The target is subunit E of a V-type ATP synthase from Pseudomonadota, or possibly one domain of it. The binding site is a largely helical surface where hydrophobic side chains are interspersed with charged and polar ones.

Target sequence: MDTNQQLERLEAAILQRAQVLAETQQQAGQQQREKILADAAKRLRQQEERELAAAQIAAERVYQQRVQASEIKMQAELDQLRWSLVQTVMSDLREHFQQLTQQQTHYLTLLKQYLSHAVALFDQTELVVEVNRTDYELLSPQWNDLIEKITDKHCLLSVHSRSSMGGLLVHDLEDRIHVDNTFEGLVERLENELHQVIIAQLFAMTTPLRNV

Starting design, a 66-residue minibinder: MSEAYESLRERFRRLSFSDQKKFMIMMKKLFKKLFFGMLEGEIDLEDANDKLEAGFEEALKEIEEK

Every residue numbered 66 or below in this text belongs to the binder, and every higher number to the target. At the start, binder helix 2 supplies most of the interface, running from F17, beside target M74, to E40, beside target H96. Helices 1 and 3 add contacts near the target's C-terminus.

All structures and outcomes here are computational predictions, and none has been tested in the laboratory. Each mutant is made from, and compared with, the current lead, meaning the best design so far.

## Mutant 1: F12→M and K32→Q

Together, F12→M in helix 1 and K32→Q in helix 2 are predicted to be neutral. Position 12 trades contact with target M205 for F203, while glutamine replaces the lysine's salt bridge to target D92 with a hydrogen bond. Each edit substitutes a related interaction, which may be why little changes. The starting design remains the current lead.

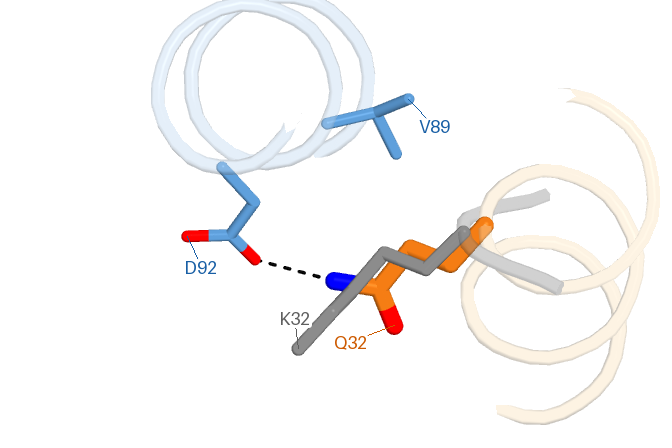
K32→Q near target V89 and D92, with the old side chain in gray, the new one in orange and target residues in blue. In every panel, a dashed line is a polar contact in that particular model; the text counts only contacts that most of the models share.

## Mutant 2: R9→D and K28→A

With R9→D in helix 1 and K28→A in helix 2, predicted affinity rises. R9 has no consistent partner, and D9 only grazes target Q201. K28 lies against target L85 and T88, whereas alanine keeps just L85. The binder also shifts, bringing I25 onto target L85 and L45 onto target L190, while F35 leaves target V89.

Removing a long, charged side chain beside a leucine may let the helix settle better, though the two edits cannot be separated. Both are carried forward.

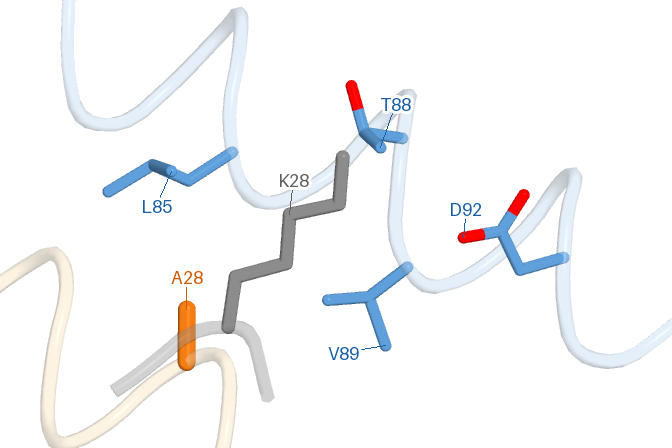
K28→A beside target L85, T88, V89 and D92.

## Mutant 3: F17→V and K21→F

The mutant carrying F17→V and K21→F, both early in helix 2, is predicted to bind far more weakly and is discarded. In the current lead, F17 spans target M74, E77 and L78, and K21 rests on target L81. The mutant cannot be placed reliably, so its contacts are unknown. Valine may be too short to cover the ring's patch, or a rigid phenylalanine may fit poorly where flexible lysine lies.

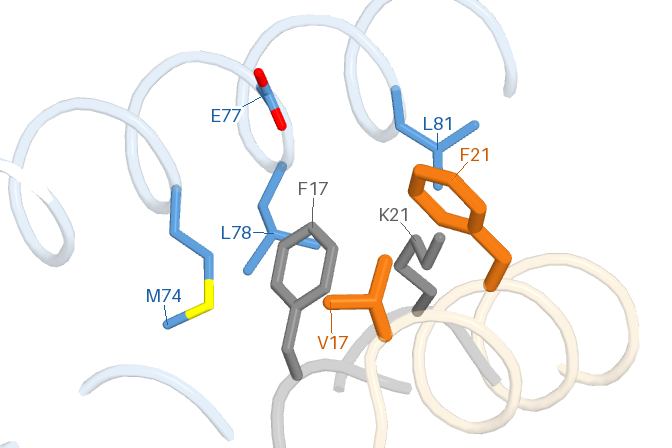
F17→V and K21→F with target M74, E77, L78 and L81.

## Mutant 4: R13→W and L45→K

Combining R13→W in helix 1 with L45→K in helix 3 makes predicted affinity fall sharply, so neither is kept. Tryptophan reaches target L78 from a position with no stable contact in the current lead. Lysine exchanges leucine's packing against target L190 and E193 for a salt bridge to E193. The binder moves, with F12 gaining target L202 and Q20 losing L78.

These contacts do not readily explain so large a drop. One possibility is that the salt bridge fails to repay the cost of stripping water from the charges.

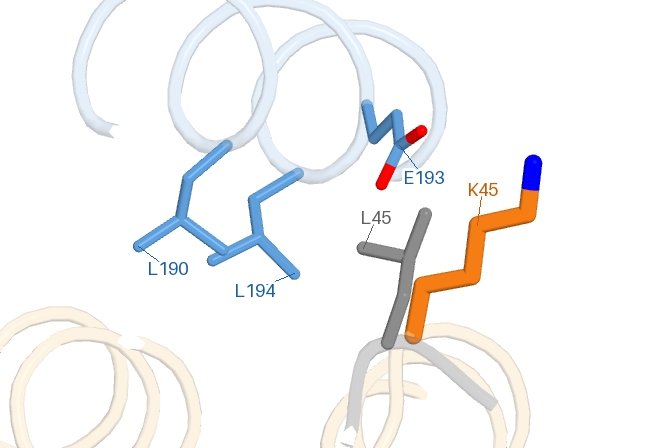
L45→K next to target L190, E193 and L194.

## Mutant 5: K32→Q and E40→R

The helix 2 edits K32→Q and E40→R are predicted to be strongly deleterious as a pair, and the current lead stands. They replace the residues that form a salt bridge with target D92 and a hydrogen bond with target H96, and no dependable bound arrangement emerges. Since K32→Q is tolerated in mutant 1, suspicion falls on the charge reversal at position 40, although disturbing both polar links at once could also matter.

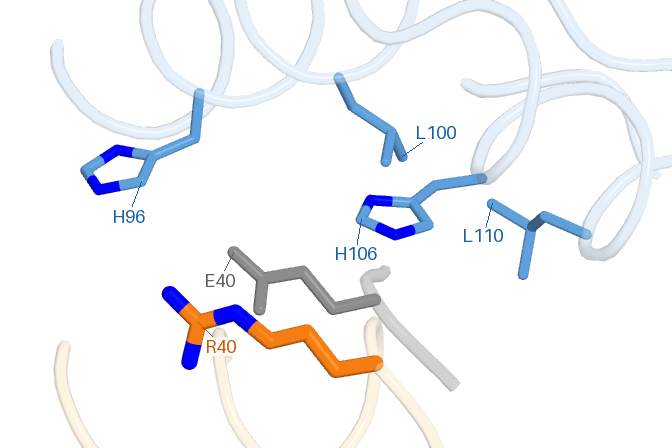
E40→R with target H96, L100, H106 and L110.

## Mutant 6: K21→R and L39→F

K21→R and L39→F, toward opposite ends of helix 2, leave predicted affinity essentially unchanged and are not adopted. Arginine lies on target L81 as lysine does. Position 39 moves from target F97 and F183 to L93, L186 and L190, preserving its backbone hydrogen bond to target Y114. Elsewhere, new packing on target L202 and F203 accompanies lost helix 3 contacts with L190, E193 and L194, so gains and losses may cancel.

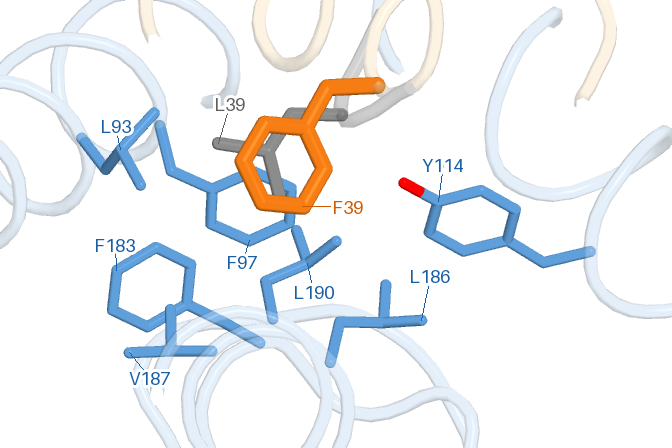
L39→F among target L93, F97, Y114, F183, L186 and L190.

## Mutant 7: E40→D and F56→L

Pairing E40→D, at the end of helix 2, with F56→L in helix 3 is predicted to be neutral. The shorter acid still hydrogen bonds to target H96. F56 sits against target I198, while leucine merely brushes V197. This suggests that either acid serves at position 40 and that the ring at 56 contributes little. The current lead is unchanged.

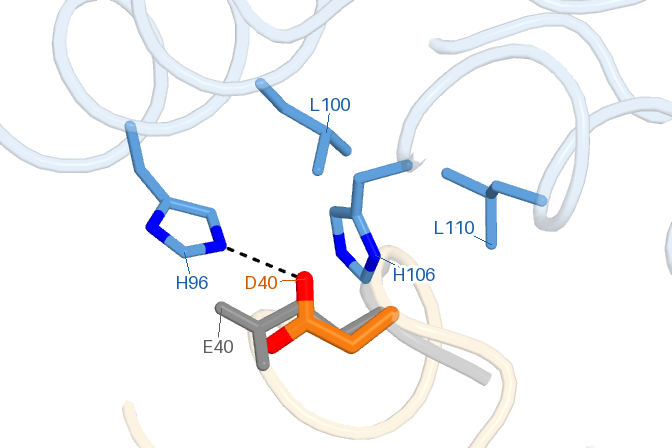
E40→D near target H96, L100, H106 and L110.

## Mutant 8: Q20→T and F35→Y

After Q20→T and F35→Y in helix 2, predicted affinity falls, and both edits are dropped. Position 20 still meets target L78, and position 35 still meets target L93 and L190. Binder M24 gains L78 while L45 loses L190, so the contacts offer no clear cause. Placing tyrosine's hydroxyl between leucines could be costly, as could threonine's modest helix propensity.

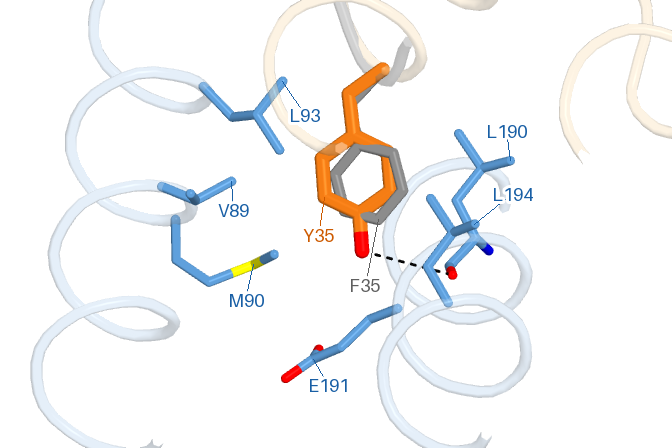
F35→Y among target V89, M90, L93, L190 and L194.

## Mutant 9: M27→Y and A28→F

With M27→Y and A28→F in the middle of helix 2, the design is predicted to bind more weakly and is set aside. Methionine only skims target I198 and L202, whereas tyrosine lies against I198. Phenylalanine extends the reach of position 28 from target L85 to R82 and V86 as well. However, the binder shifts, separating I25 from target L85 and L45 from target E193. The larger side chains may gain local contacts at the expense of the overall fit.

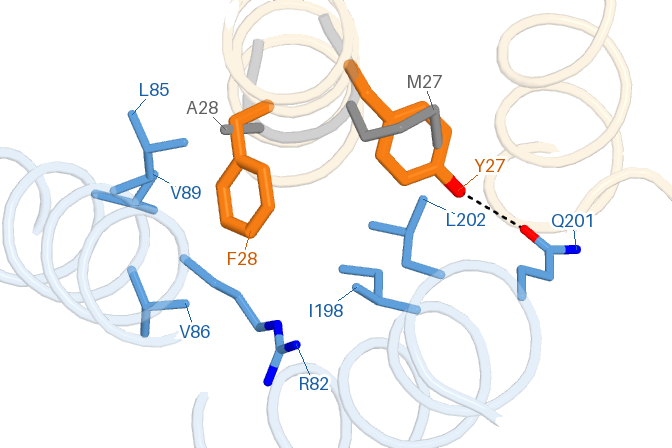
M27→Y and A28→F with target R82, L85, V86, I198 and L202.

## Mutant 10: L39→H and N49→R

L39→H in helix 2 and N49→R in helix 3 bring a large fall in predicted affinity, and neither is retained. In the current lead, L39 nestles against target F97 and F183, and N49 touches target L194. The mutant's placement is too uncertain to interpret. Polar histidine may suit this hydrophobic pocket less well than leucine or phenylalanine, but a bulky, charged arginine beside L194 could also be responsible.

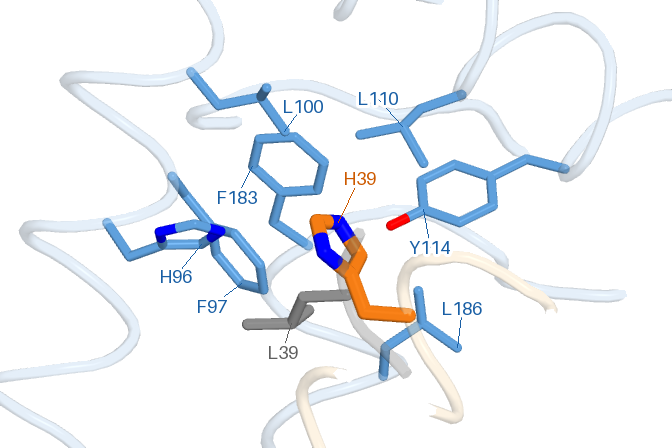
L39→H among target H96, F97, Y114, F183 and L186.

## Mutant 11: F17→A and L45→M

Making F17→A in helix 2 along with L45→M in helix 3 is predicted to be highly deleterious, so the current lead stays. Alanine removes the ring that covers target M74, E77 and L78, and methionine replaces the leucine on target L190 and E193. No trustworthy complex is available to show new contacts. Like mutant 3, this points to a need for a large side chain at 17, though neither mutant changes that position alone.

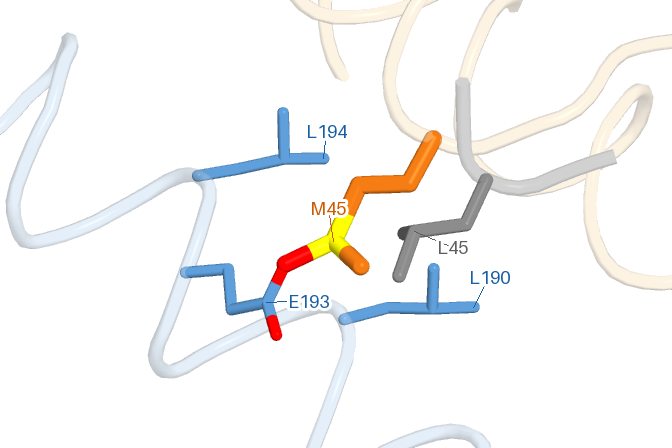
L45→M beside target L190, E193 and L194.

## Mutant 12: F31→Y and L39→M

A design with F31→Y and L39→M, both in helix 2, is predicted to bind about as tightly as the current lead and does not replace it. The ring at 31 moves from target I199 and L202 to L194, while binder F23 picks up L202. Methionine keeps target F97 and the backbone hydrogen bond to Y114, exchanging F183 for L93 and H96. Position 39 seems to accept several hydrophobic shapes.

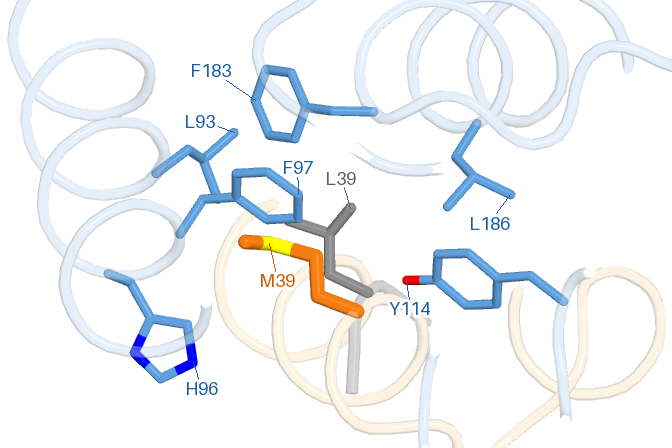
L39→M with target L93, H96, F97, Y114 and F183.

## Mutant 13: L34→V and F36→I

The helix 2 edits L34→V and F36→I are together predicted to be beneficial. Position 34 has no lasting target contact before or after. Isoleucine at 36 retains target L93 and H96 but gives up the ring's contact with D92. As the binder repositions, M24 gains target L78, and helix 3 loses contacts with target L190, E193 and L194.

Smaller side chains may seat helix 2 more comfortably, but the contacts alone do not account for the gain. Both edits enter the current lead.

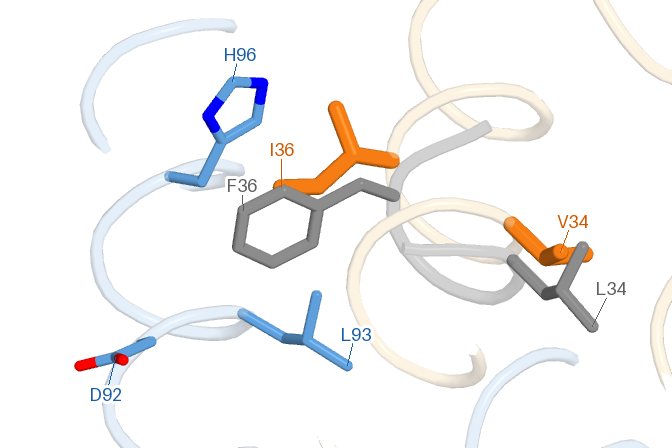
L34→V and F36→I with target D92, L93 and H96.

## Mutant 14: F31→Y and M38→Y

Adding F31→Y and M38→Y to helix 2 gives a design predicted to bind more tightly, which becomes the current lead. Position 31 keeps target V89 and L190 and swaps M90 and L194 for F203. At 38, tyrosine retains methionine's contact with target L190, adds L186 and hydrogen bonds to R189. Binder L45 also regains L190.

Tyrosine suits position 38 chemically, offering a ring to the leucines and a hydroxyl for polar bonding. It is plausibly the larger contributor, since F31→Y is part of neutral mutant 12, but that comparison involves a different background and partner edit.

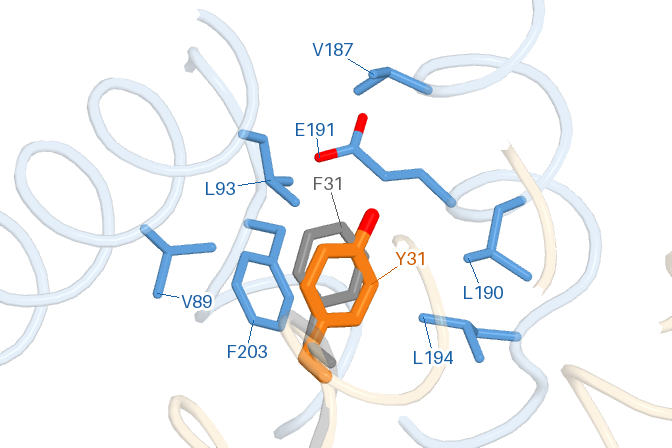
F31→Y among target V89, L93, L190, L194 and F203.

## Mutant 15: F17→Y and M24→L

With F17→Y and M24→L in helix 2, predicted affinity holds steady, and neither edit is taken up. Tyrosine preserves the packing on target M74, E77 and L78 and adds a hydrogen bond to E77, consistent with an aromatic ring being useful here. Leucine keeps target L81 and R82 but loses methionine's reach to L78 and L202, while binder Y31 gains target I199. The effects may offset each other or simply be small.

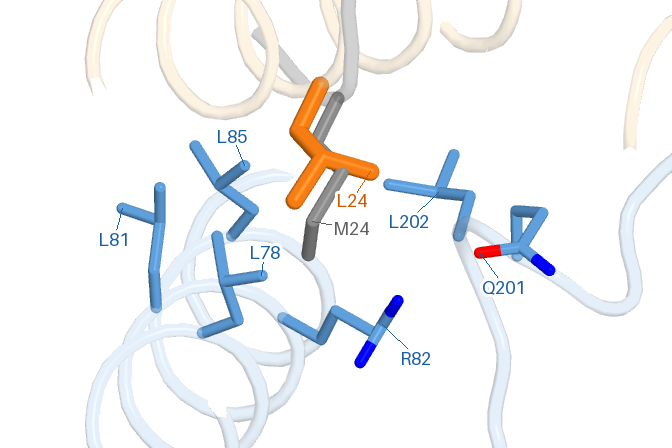
M24→L near target L78, L81, R82 and L202.

## Mutant 16: L8→I and D9→S

L8→I and D9→S in helix 1 are predicted to be neutral in combination, leaving the current lead in place. L8 rests on target Q196 and D9 lightly touches target I198, whereas neither replacement holds a steady contact. Losing both at no evident cost suggests that this part of helix 1 is peripheral to the interface.

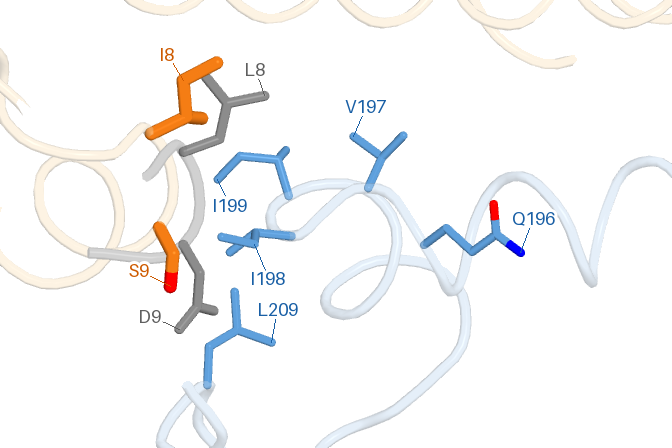
L8→I and D9→S with target Q196, V197, I198 and I199.

## Mutant 17: L8→G and E40→R

When L8→G in helix 1 is paired with E40→R in helix 2, predicted affinity falls, so neither is carried forward. Glycine loses target Q196 and makes only glancing contact with Q201. Arginine gives up the hydrogen bond to target H96 and just skirts H96, L100, L110 and Q113. Alongside mutants 5 and 7, this suggests a preference for an acid at 40, although glycine may also destabilize helix 1.

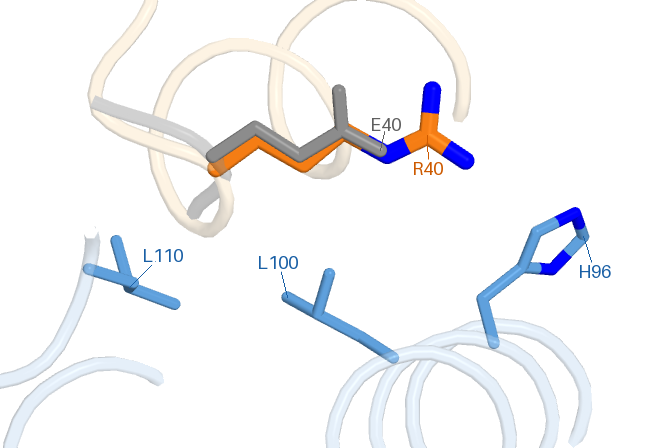
E40→R beside target H96, L100 and L110.

## The final design

The best design is mutant 14, which carries R9→D, K28→A, F31→Y, L34→V, F36→I and M38→Y. It is predicted to bind far more tightly than the starting design, and its interface is modelled with confidence.

Final sequence: MSEAYESLDERFRRLSFSDQKKFMIMMAKLYKKVFIGYLEGEIDLEDANDKLEAGFEEALKEIEEK

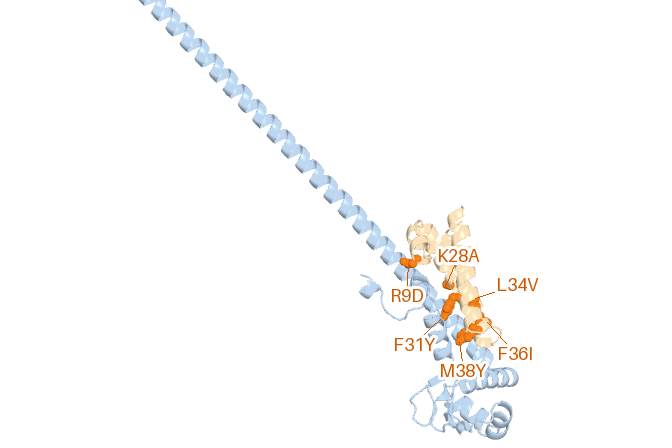
The whole final complex, with the target in pale blue, the binder in pale orange and side chains that differ from the start as orange spheres.

## What this target wants from a binder

The predictions favor an interface carried by a mostly hydrophobic face of helix 2, although paired edits make each position's preference an inference. At one end, they favor phenylalanine or tyrosine at 17, covering target M74, E77 and L78. Methionine or leucine at 24 continues the packing along target L81 and R82, and a small residue at 28 suits target L85.

Farther along, the favored pattern is an aromatic ring at 31 and phenylalanine at 35 around target L190, isoleucine at 36 against target L93 and H96, and tyrosine at 38 reaching target L186 and R189. Position 39 takes leucine, methionine or phenylalanine, with a backbone hydrogen bond to target Y114. Lysine at 32, or possibly glutamine, pairs with target D92, and either acid at 40 with target H96.

The predictions argue against shrinking 17, crowding 27 and 28 with rings, adding polarity at 35 or 39, and placing positive charge at 40 or, less certainly, 45. They favor side chains that fit the seating of the whole helix over those that merely add local contacts.